Side-chain swaps in a minibinder against a TonB C-terminal domain-containing protein

The target is a TonB C-terminal domain-containing protein from Alteromonadales.

Target sequence: MKKISIFLIALALLGCQATSTEVEPVFTSEAIEITPDELSNYWVPKSTKVKMLKKRPTWLPKGKGEWTVLTVIDSNGYVVKKTLISSVPEGFMTQSKIDEMPNTKFIPAPSNNKRTPVKFLSTAKIVPRSEL

Starting binder sequence: NEEGEEILDDRPIVVFIEKLGGRVSITVFDEDTGEILLATSVPKEEYSPEVLRRILNQPVPEKPKLEEVPSDLGLEYEEQ

Predicted complex (target, then binder):
């Protein structure tokens, strides 16, 4: 009889999750697809101050190019996924370089009190002076 | 410029352009050092190649001219 009670306690302990939060996305609902223009209605960068870089970032490609990334923001404002969708020219941007970029931390916009997670496409372009 | 000041367009720069949140973010790097010389944004409706050209005709600032810009793609943020 006492073995059954100990068994139930052990099963409850097996249900406890680790407290690591940086690797666990939080989705209180399915992420909705939005346009880049809508992002500011849902999420706002926690800080927009830009730090002076002391050397060229390793992710910054040389030459002229353009790429599109799908970004997913979870219910806590973390970018939990960035996926390279396209690059022009092909191979100018790579998934490995996208993975090297720092991720912006977001906070909910005033109009997003539900903390709705989102996904959206964004496009970036690099133009060296010689191509301007 | 006419006063002998070096403008951004005189330097070996790289222009990083990102469209996000109804704005176009423009970040100017020194191509050799990777130093950010200027970061600014304009409403999407106001962006054009002419606006970019005007930005690049400004004198090189003695200190980086860093405005708050929306960015998802590769700007570092200061945590202070």
């Amino acid at each position: 009889m006492k073995k059954i009670s100990i068994f139930l306690i052990a099963l409850a302990l097996l249900g406890c999750q680790a407290t690591s939060t940086e690797v666990e996305p939080v989705f209180t609902s399915e992420a909705i697809e939005i346009t880049p223009d809508e992002l500011s209605n849902y999420w706002v960068p926690k800080s927009t101050k830009v730090k002076m870089l002391k050397k060229r970032p390793t992710w910054l490609p040389k030459g002229k190019g353009e790429w599109t990334v799908l970004t997913v923001i979870d219910s806590n404002g973390y970018v939990v996924k960035k996926t390279l969708i396209s690059s022009v020219p092909e191979g100018f941007m790579t998934q490995s370089k996208i993975d090297e970029m720092p991720n912006t931390k977001f906070i909910p916009a005033p109009s997003n009190n539900k903390r709705t997670p989102v996904k959206f496409l964004s496009t970036a372009k690099i133009v060296p002076r010689s191509e301007l | 410029n006419e006063e002998g000041e070096e403008i951004l367009d005189d330097r070996p720069i790289v222009v990083f352009i990102e469209k996000l949140g109804g704005r176009v973010s423009i970040t100017v790097f020194d191509e050799d050092t990777g130093e950010i010389l200027l970061a600014t944004s304009v409403p999407k409706e106001e962006y054009s190649p002419e606006v970019l050209r005007r930005i690049l005709n400004q004198p090189v600032p003695e200190k980086p001219k860093l405005e708050e810009v929306p960015s998802d793609l590769g700007l570092e943020y200061e945590e202070q």

However plausible they look, the structures and binding effects here are all computed, not measured.

1. We swap G21->N and T33->V, and the binder is predicted to bind about as before. N21 keeps the backbone hydrogen bond to target P36, settles against target L39 and S40, and bonds to the S40 backbone. V33, meanwhile, gives up a backbone bond to target R56. Gain and loss may cancel, and the starting design remains the parent, the best design so far.

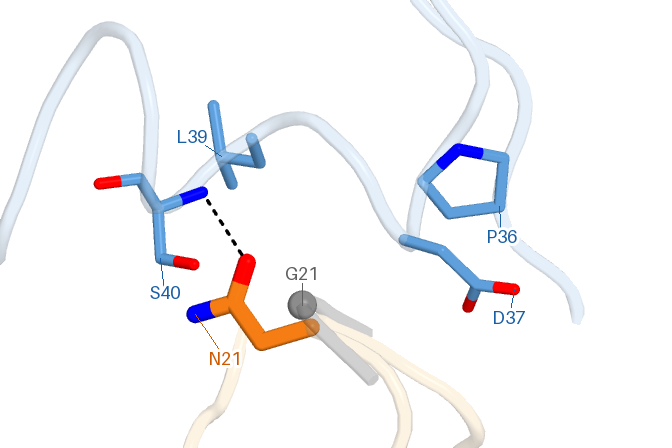
G21->N beside target P36, D37, L39 and S40, with the old side chain gray, the new one orange and target residues blue. These views use one predicted model apiece and draw its polar contacts as dashes; the text follows the consensus of the predictions, so the two can differ.

2. The predicted affinity of the D10->H variant, set against the parent, comes out about even. The loop aspartate only grazes target R129, and histidine finds no lasting partner, so little seems to be at stake. The parent stays.

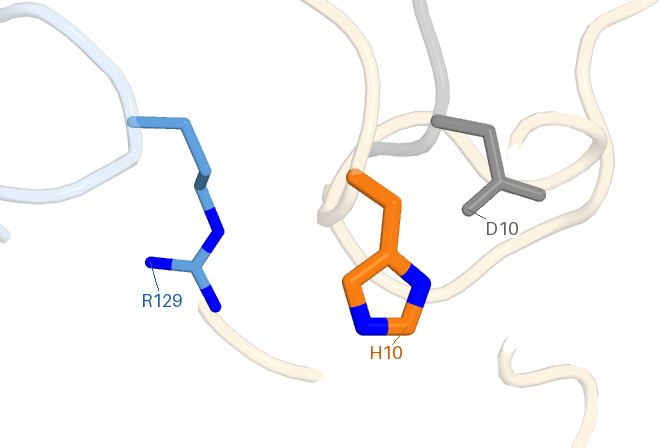
D10->H beside target R129.

3. D9->L and D72->Q in the binder: predicted to bind far better than the parent. L9 trades a salt bridge with target R129 for nonpolar contact with target L132, keeping its backbone bond to R129. In another loop, Q72 retains the hydrogen bond to target T71 and releases target K82, while bonding to target S122 and T104 and lying against F120. The longer, neutral amide may suit this partly aromatic patch, though we cannot divide the credit. Both swaps carry forward.

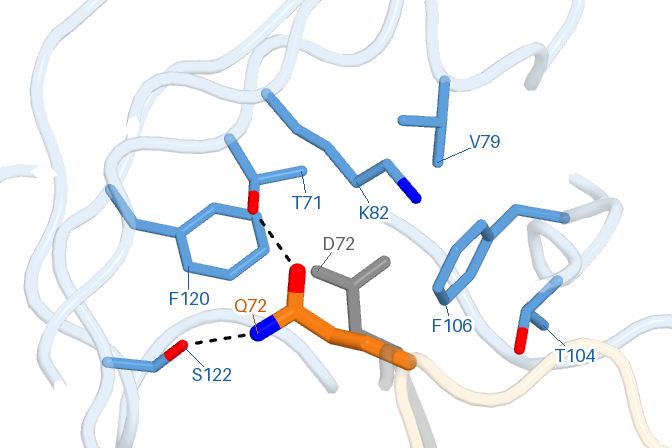
D72->Q among target T71, K82, T104, F120 and S122.

4. With E67->S and Q80->S, the binder is expected to bind about as readily as before. E67 only brushes target T48, and neither Q80 nor either serine holds a stable contact. These loop positions appear peripheral, and we keep the parent.

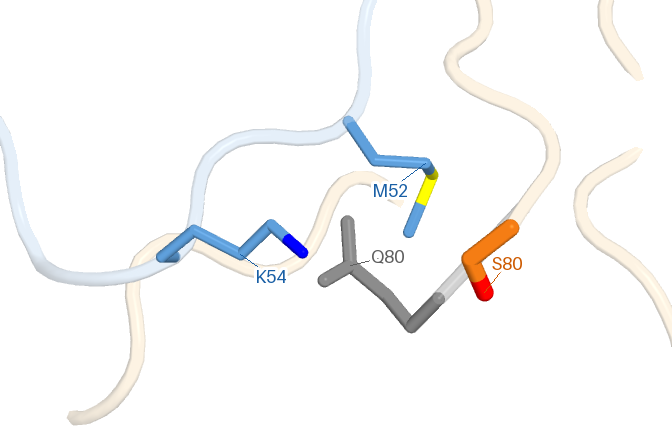
Q80->S with target M52 and K54.

5. The computed affinity of the variant with D10->E, E68->P and P70->M comes out ahead of the parent's. All three sit in loops. Where P70 hardly reaches target P45, methionine rests against target L39, S40 and P45. P68 shifts from target T48 to P45 and S47, and E10 adds a backbone hydrogen bond with target R129. Better coverage around P45 is a plausible reason, although no swap is tested alone. This variant becomes the parent.

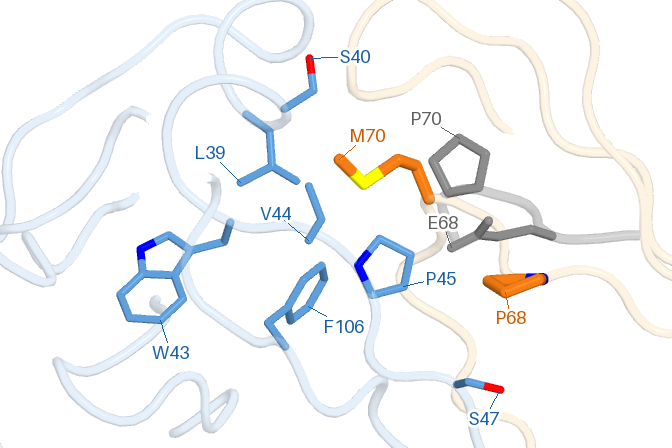
P70->M and E68->P near target L39, S40, P45 and S47.

6. L66->K, L73->F and E78->D in the binder: a poorer predicted binder than the parent. K66 still meets target V50, but brings a charge to a nonpolar neighbour. F73 keeps target W59 and M101 and loses P102, while the shorter D78 nearly lets go of target K51. Any of these loop changes could be responsible, and none is kept.

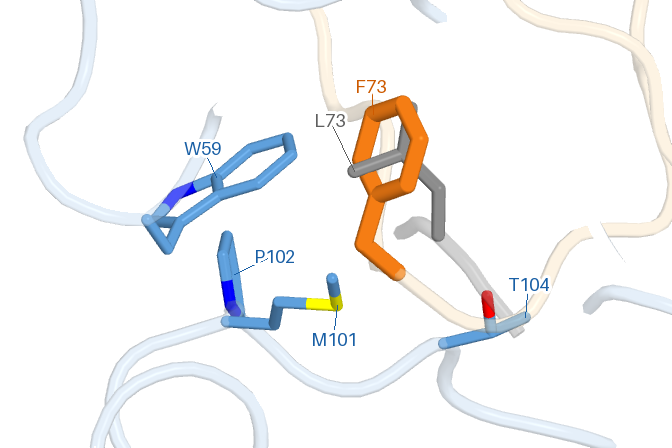
L73->F among target W59, M101, P102 and T104.

7. We swap E18->R, and the binder is now predicted to bind less readily. On the binder's first strand, E18 hydrogen-bonds to target S122 and lies against A124. Arginine keeps only the A124 contact, and nearby binder L20 also loses S122. The reversed charge or the extra length may fit poorly here, so E18 stays.

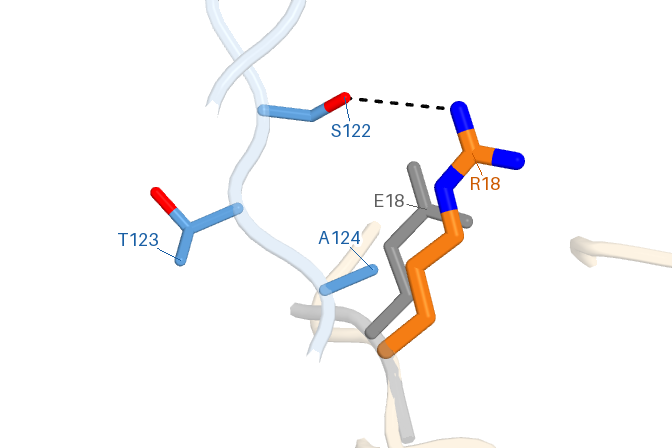
E18->R opposite target S122, T123 and A124.

8. The modelled affinity of the E18->Y variant, set against the parent, comes out behind. Tyrosine keeps the hydrogen bond to target S122 and spreads over S122, T123 and A124, so its own contacts do not explain the drop. Binder L20 and G21 do lose contacts with target S122 and S40, respectively. Taken with arginine, this suggests that added bulk or loss of the acid is costly. The parent stands.

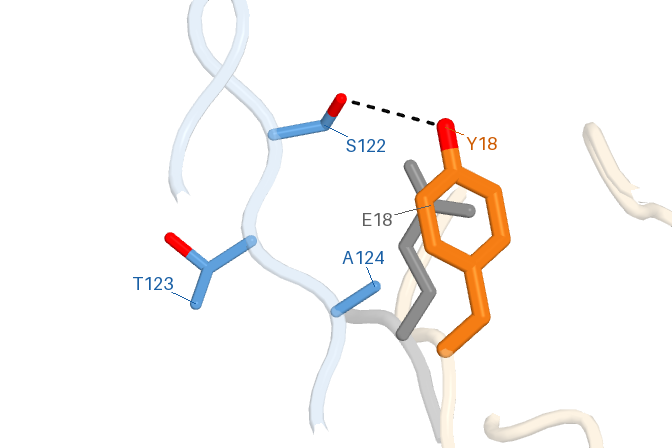
E18->Y opposite target S122, T123 and A124.

9. K44->I in the binder: predicted to be on par with the parent. The loop lysine forms a salt bridge with target D37, which isoleucine cannot replace. That ion pair apparently contributes little, as is common for charges near water. The swap is not adopted.

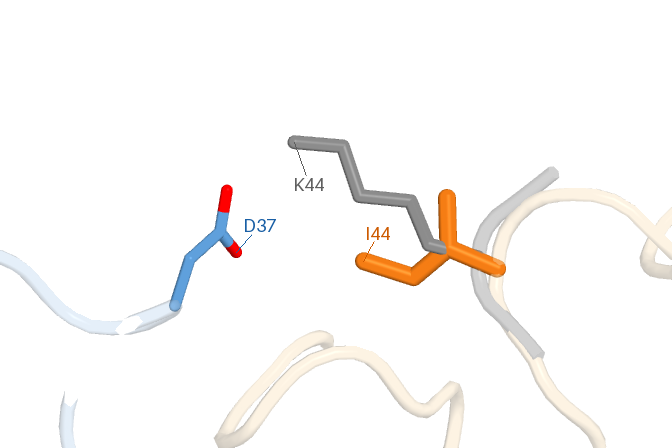
K44->I beside target D37.

10. With R11->E, F29->V and L73->F, the binder is expected to bind less readily. On the second strand, F29 leans on target W59 and L60, whereas the smaller valine scarcely reaches L60. F73 leaves target W59, P102 and T104 for V69 and A124, and E11 gains a backbone bond with target R129. Both variants carrying F73 fall behind, but other swaps accompany it each time, and lost packing at 29 could matter as much. We keep the parent.

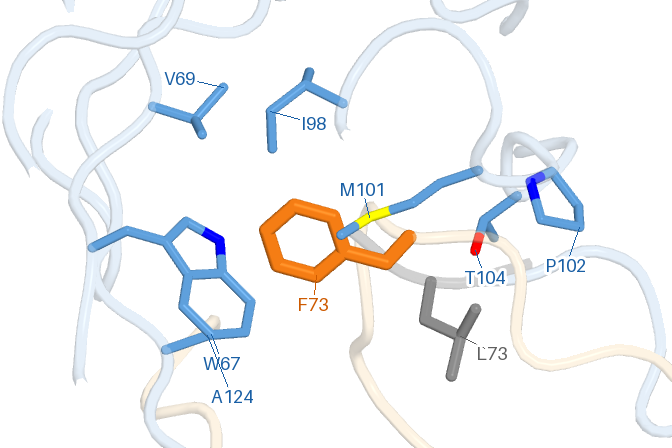
L73->F among target V69, M101, P102, T104 and A124.

11. The predicted affinity of the V14->A variant comes out ahead of the parent's. This first-strand valine touches target I126 and P128, and alanine keeps only I126. Around it, binder F16 moves from target I126 to L60, binder R11 gains a backbone bond with target R129, and binder E31 forms a salt bridge with target R56, although binder L9 and E18 lose their contacts with target L132 and S122. The smaller side chain may let the surfaces settle together more comfortably. This is the new parent.

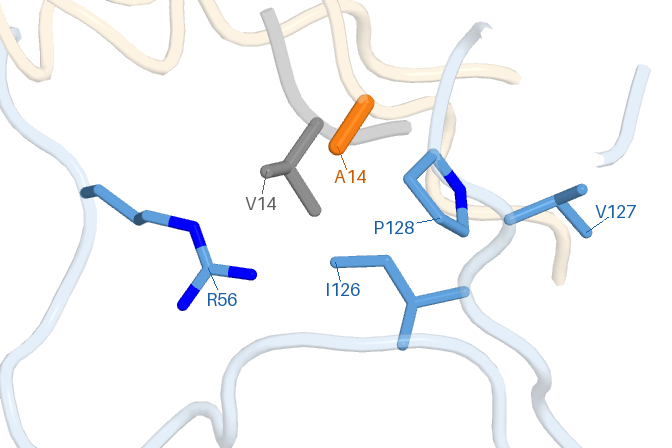
V14->A near target R56, I126, V127 and P128.

12. G34->Q in the binder: expected to bind about as well as the parent. The loop keeps its backbone hydrogen bond to target R56, and glutamine adds some packing against the same residue. That addition seems to be worth little, and G34 stays.

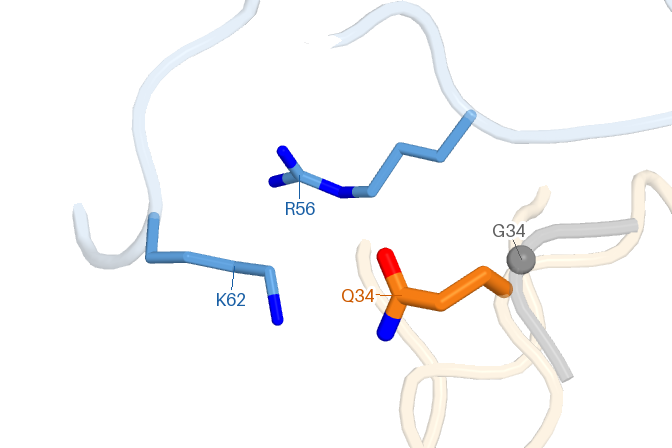
G34->Q with target R56 and K62.

13. We swap P12->E and I13->M, and the binder is predicted to bind less readily. M13 preserves the backbone pairing with target R129 and adds packing there, while E12 has no lasting contact. Binder R11 and F16 lose target R129 and L60, respectively. Rigid proline and branched isoleucine may help shape the entrance to the first strand, though their effects are not separated. Neither swap is kept.

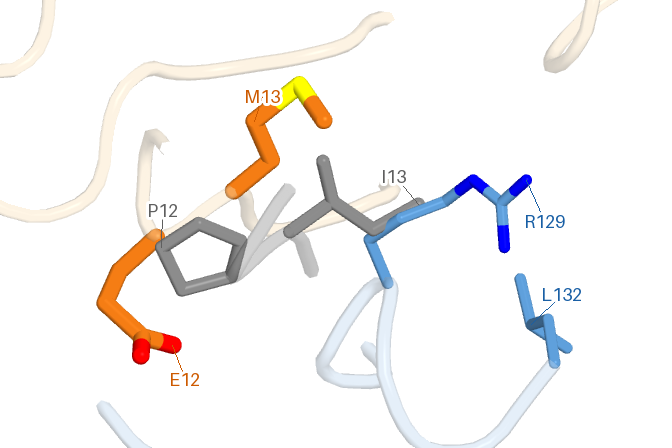
I13->M and P12->E near target R129 and L132.

14. The computed affinity of the T27->I variant comes out roughly level with the parent's. Neither side chain at this second-strand position engages the target steadily, which probably explains the indifference despite some shifting contacts elsewhere. The parent is unchanged.

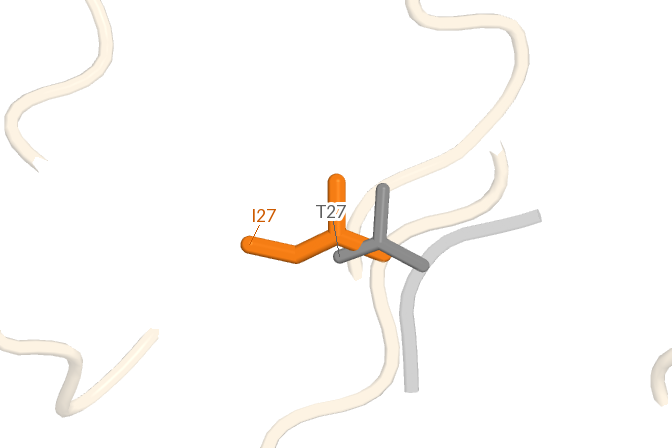
T27->I, with no target residue close enough to be drawn.

15. L75->A in the binder: modelled as on par with the parent. The loop leucine has no consistent target partner, and alanine comes to rest against target V50. A large side chain seems unnecessary here, but we continue with the parent.

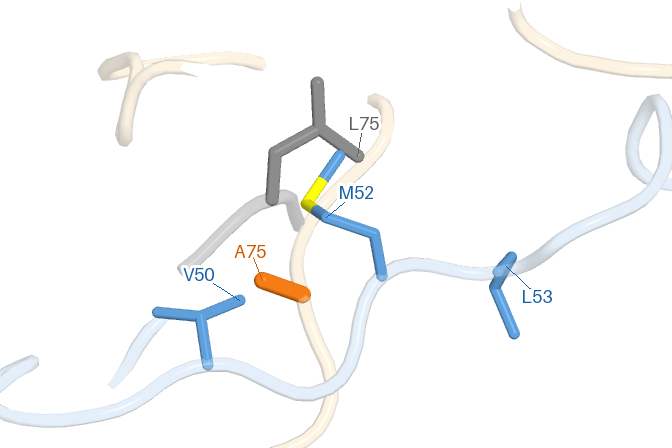
L75->A near target V50, M52 and L53.

16. With L9->F, L52->P and E78->Q, the binder is expected to bind less readily. F9 lies against target R129 and L132 but loses its backbone bond, while Q78 gains backbone bonds to target K51 and M52. Position 52 has little direct contact, but it sits in the binder's first helix, which proline can distort. That would fit binder L56 and V15 both losing target L132, although F9 could also be displacing them. The parent stays.

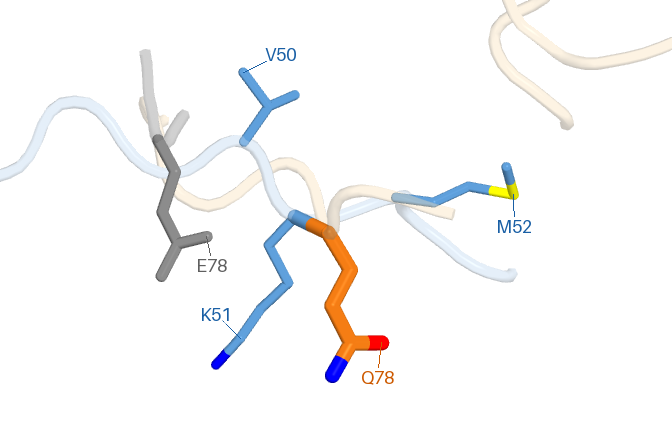
E78->Q near target V50, K51 and M52, with the old binder laid onto the new pose.

17. The predicted affinity of the variant with F29->P and L52->A comes out far behind the parent's. F29 spans target R56, P57 and L60, and proline retains only L60. The first strand suffers too, as binder I13 loses its pairing with target R129, and binder A14 and F16 lose target I126 and A124. Proline lacks a backbone NH and may disrupt the binder's sheet, while A52, which makes no steady target contact, may weaken the fold. Both swaps are dropped.

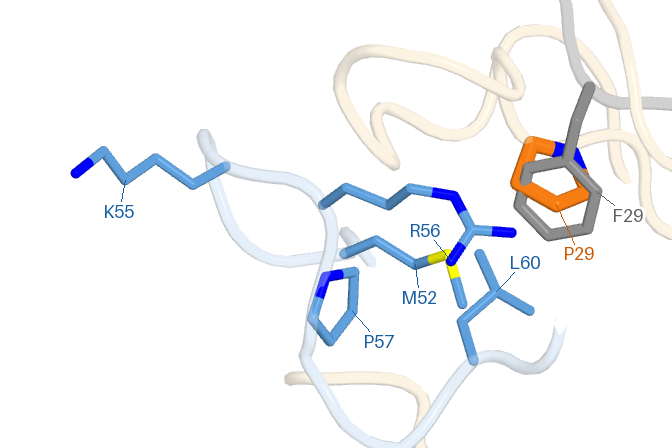
F29->P near target R56, P57 and L60.

18. E10->D, A14->W and L75->G in the binder: predicted to bind far more poorly than the parent. Tryptophan reaches target R56 and L60 as well as I126, but since alanine outperforms valine here, crowding is a reasonable suspicion. D10 also loses its backbone bond with target R129, and next to the flexible G75, binder E76 loses its pairing with target K51. The blame may be shared, and the parent stands.

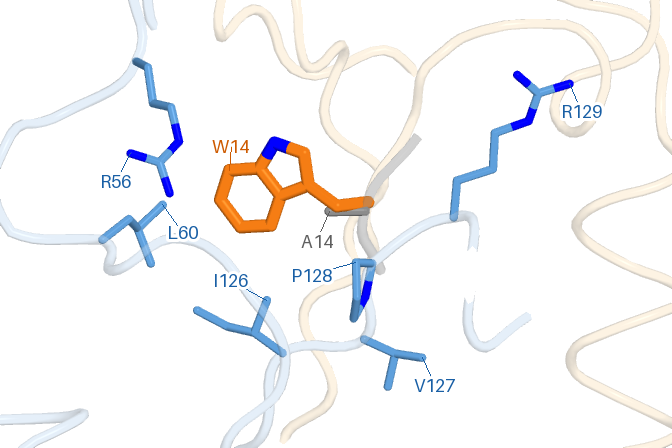
A14->W among target R56, L60, I126 and P128.

19. We swap T33->A and Q72->H, and the binder is predicted to bind much as before. A33 loses a backbone bond with target K55. H72 exchanges hydrogen bonds to target W67 and S122 for one to T71, and its ring meets target F106 and F120. Histidine may be a fair substitute in this mixed polar and aromatic patch, but neither swap carries forward.

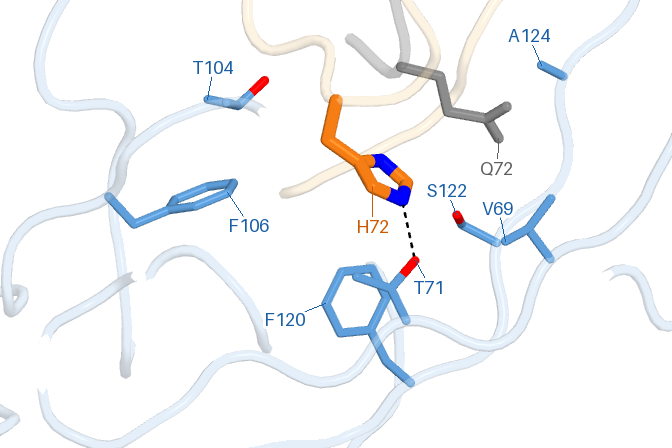
Q72->H among target T71, F106, F120 and S122.

The best design overall is variant 11, which carries D9->L, D10->E, V14->A, E68->P, P70->M and D72->Q. It is predicted to bind far better than the start, and its interface is modelled with confidence.

Final binder sequence: NEEGEEILLERPIAVFIEKLGGRVSITVFDEDTGEILLATSVPKEEYSPEVLRRILNQPVPEKPKLEPVMSQLGLEYEEQ

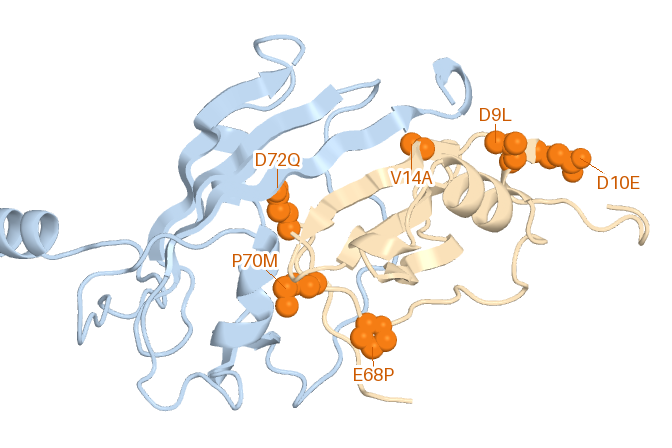
The whole final complex, with the target pale blue, the binder pale orange and side chains that differ from the start as orange spheres.

So what does this target want? The predictions favor a binder strand whose I13, V15 and I17 pair, backbone to backbone, with target R129, V127 and K125. Along that strand they favor a small residue at 14, the clearest gain from a single swap, and glutamate over arginine or tyrosine at 18. Binder F16 and L20 supply nonpolar packing, though neither is varied. On the second strand, a large hydrophobic residue such as F29 appears to suit target R56, P57 and L60.

In the loops the evidence comes mostly from combined swaps. The favored designs have leucine at 9, glutamate at 10, proline at 68 and a long nonpolar side chain at 70 against target L39 and P45. They place a neutral hydrogen-bonding residue, glutamine or perhaps histidine, at 72, and keep leucine at 73 against target W59.

The predictions argue against bulk at binder positions 14 and 18 and, less directly, against phenylalanine at 73, replacing P12 and I13 together, and proline within the second strand or the first helix. They do not reliably reward extra contacts, and favor side chains that fit without disturbing the paired strand and its neighbours.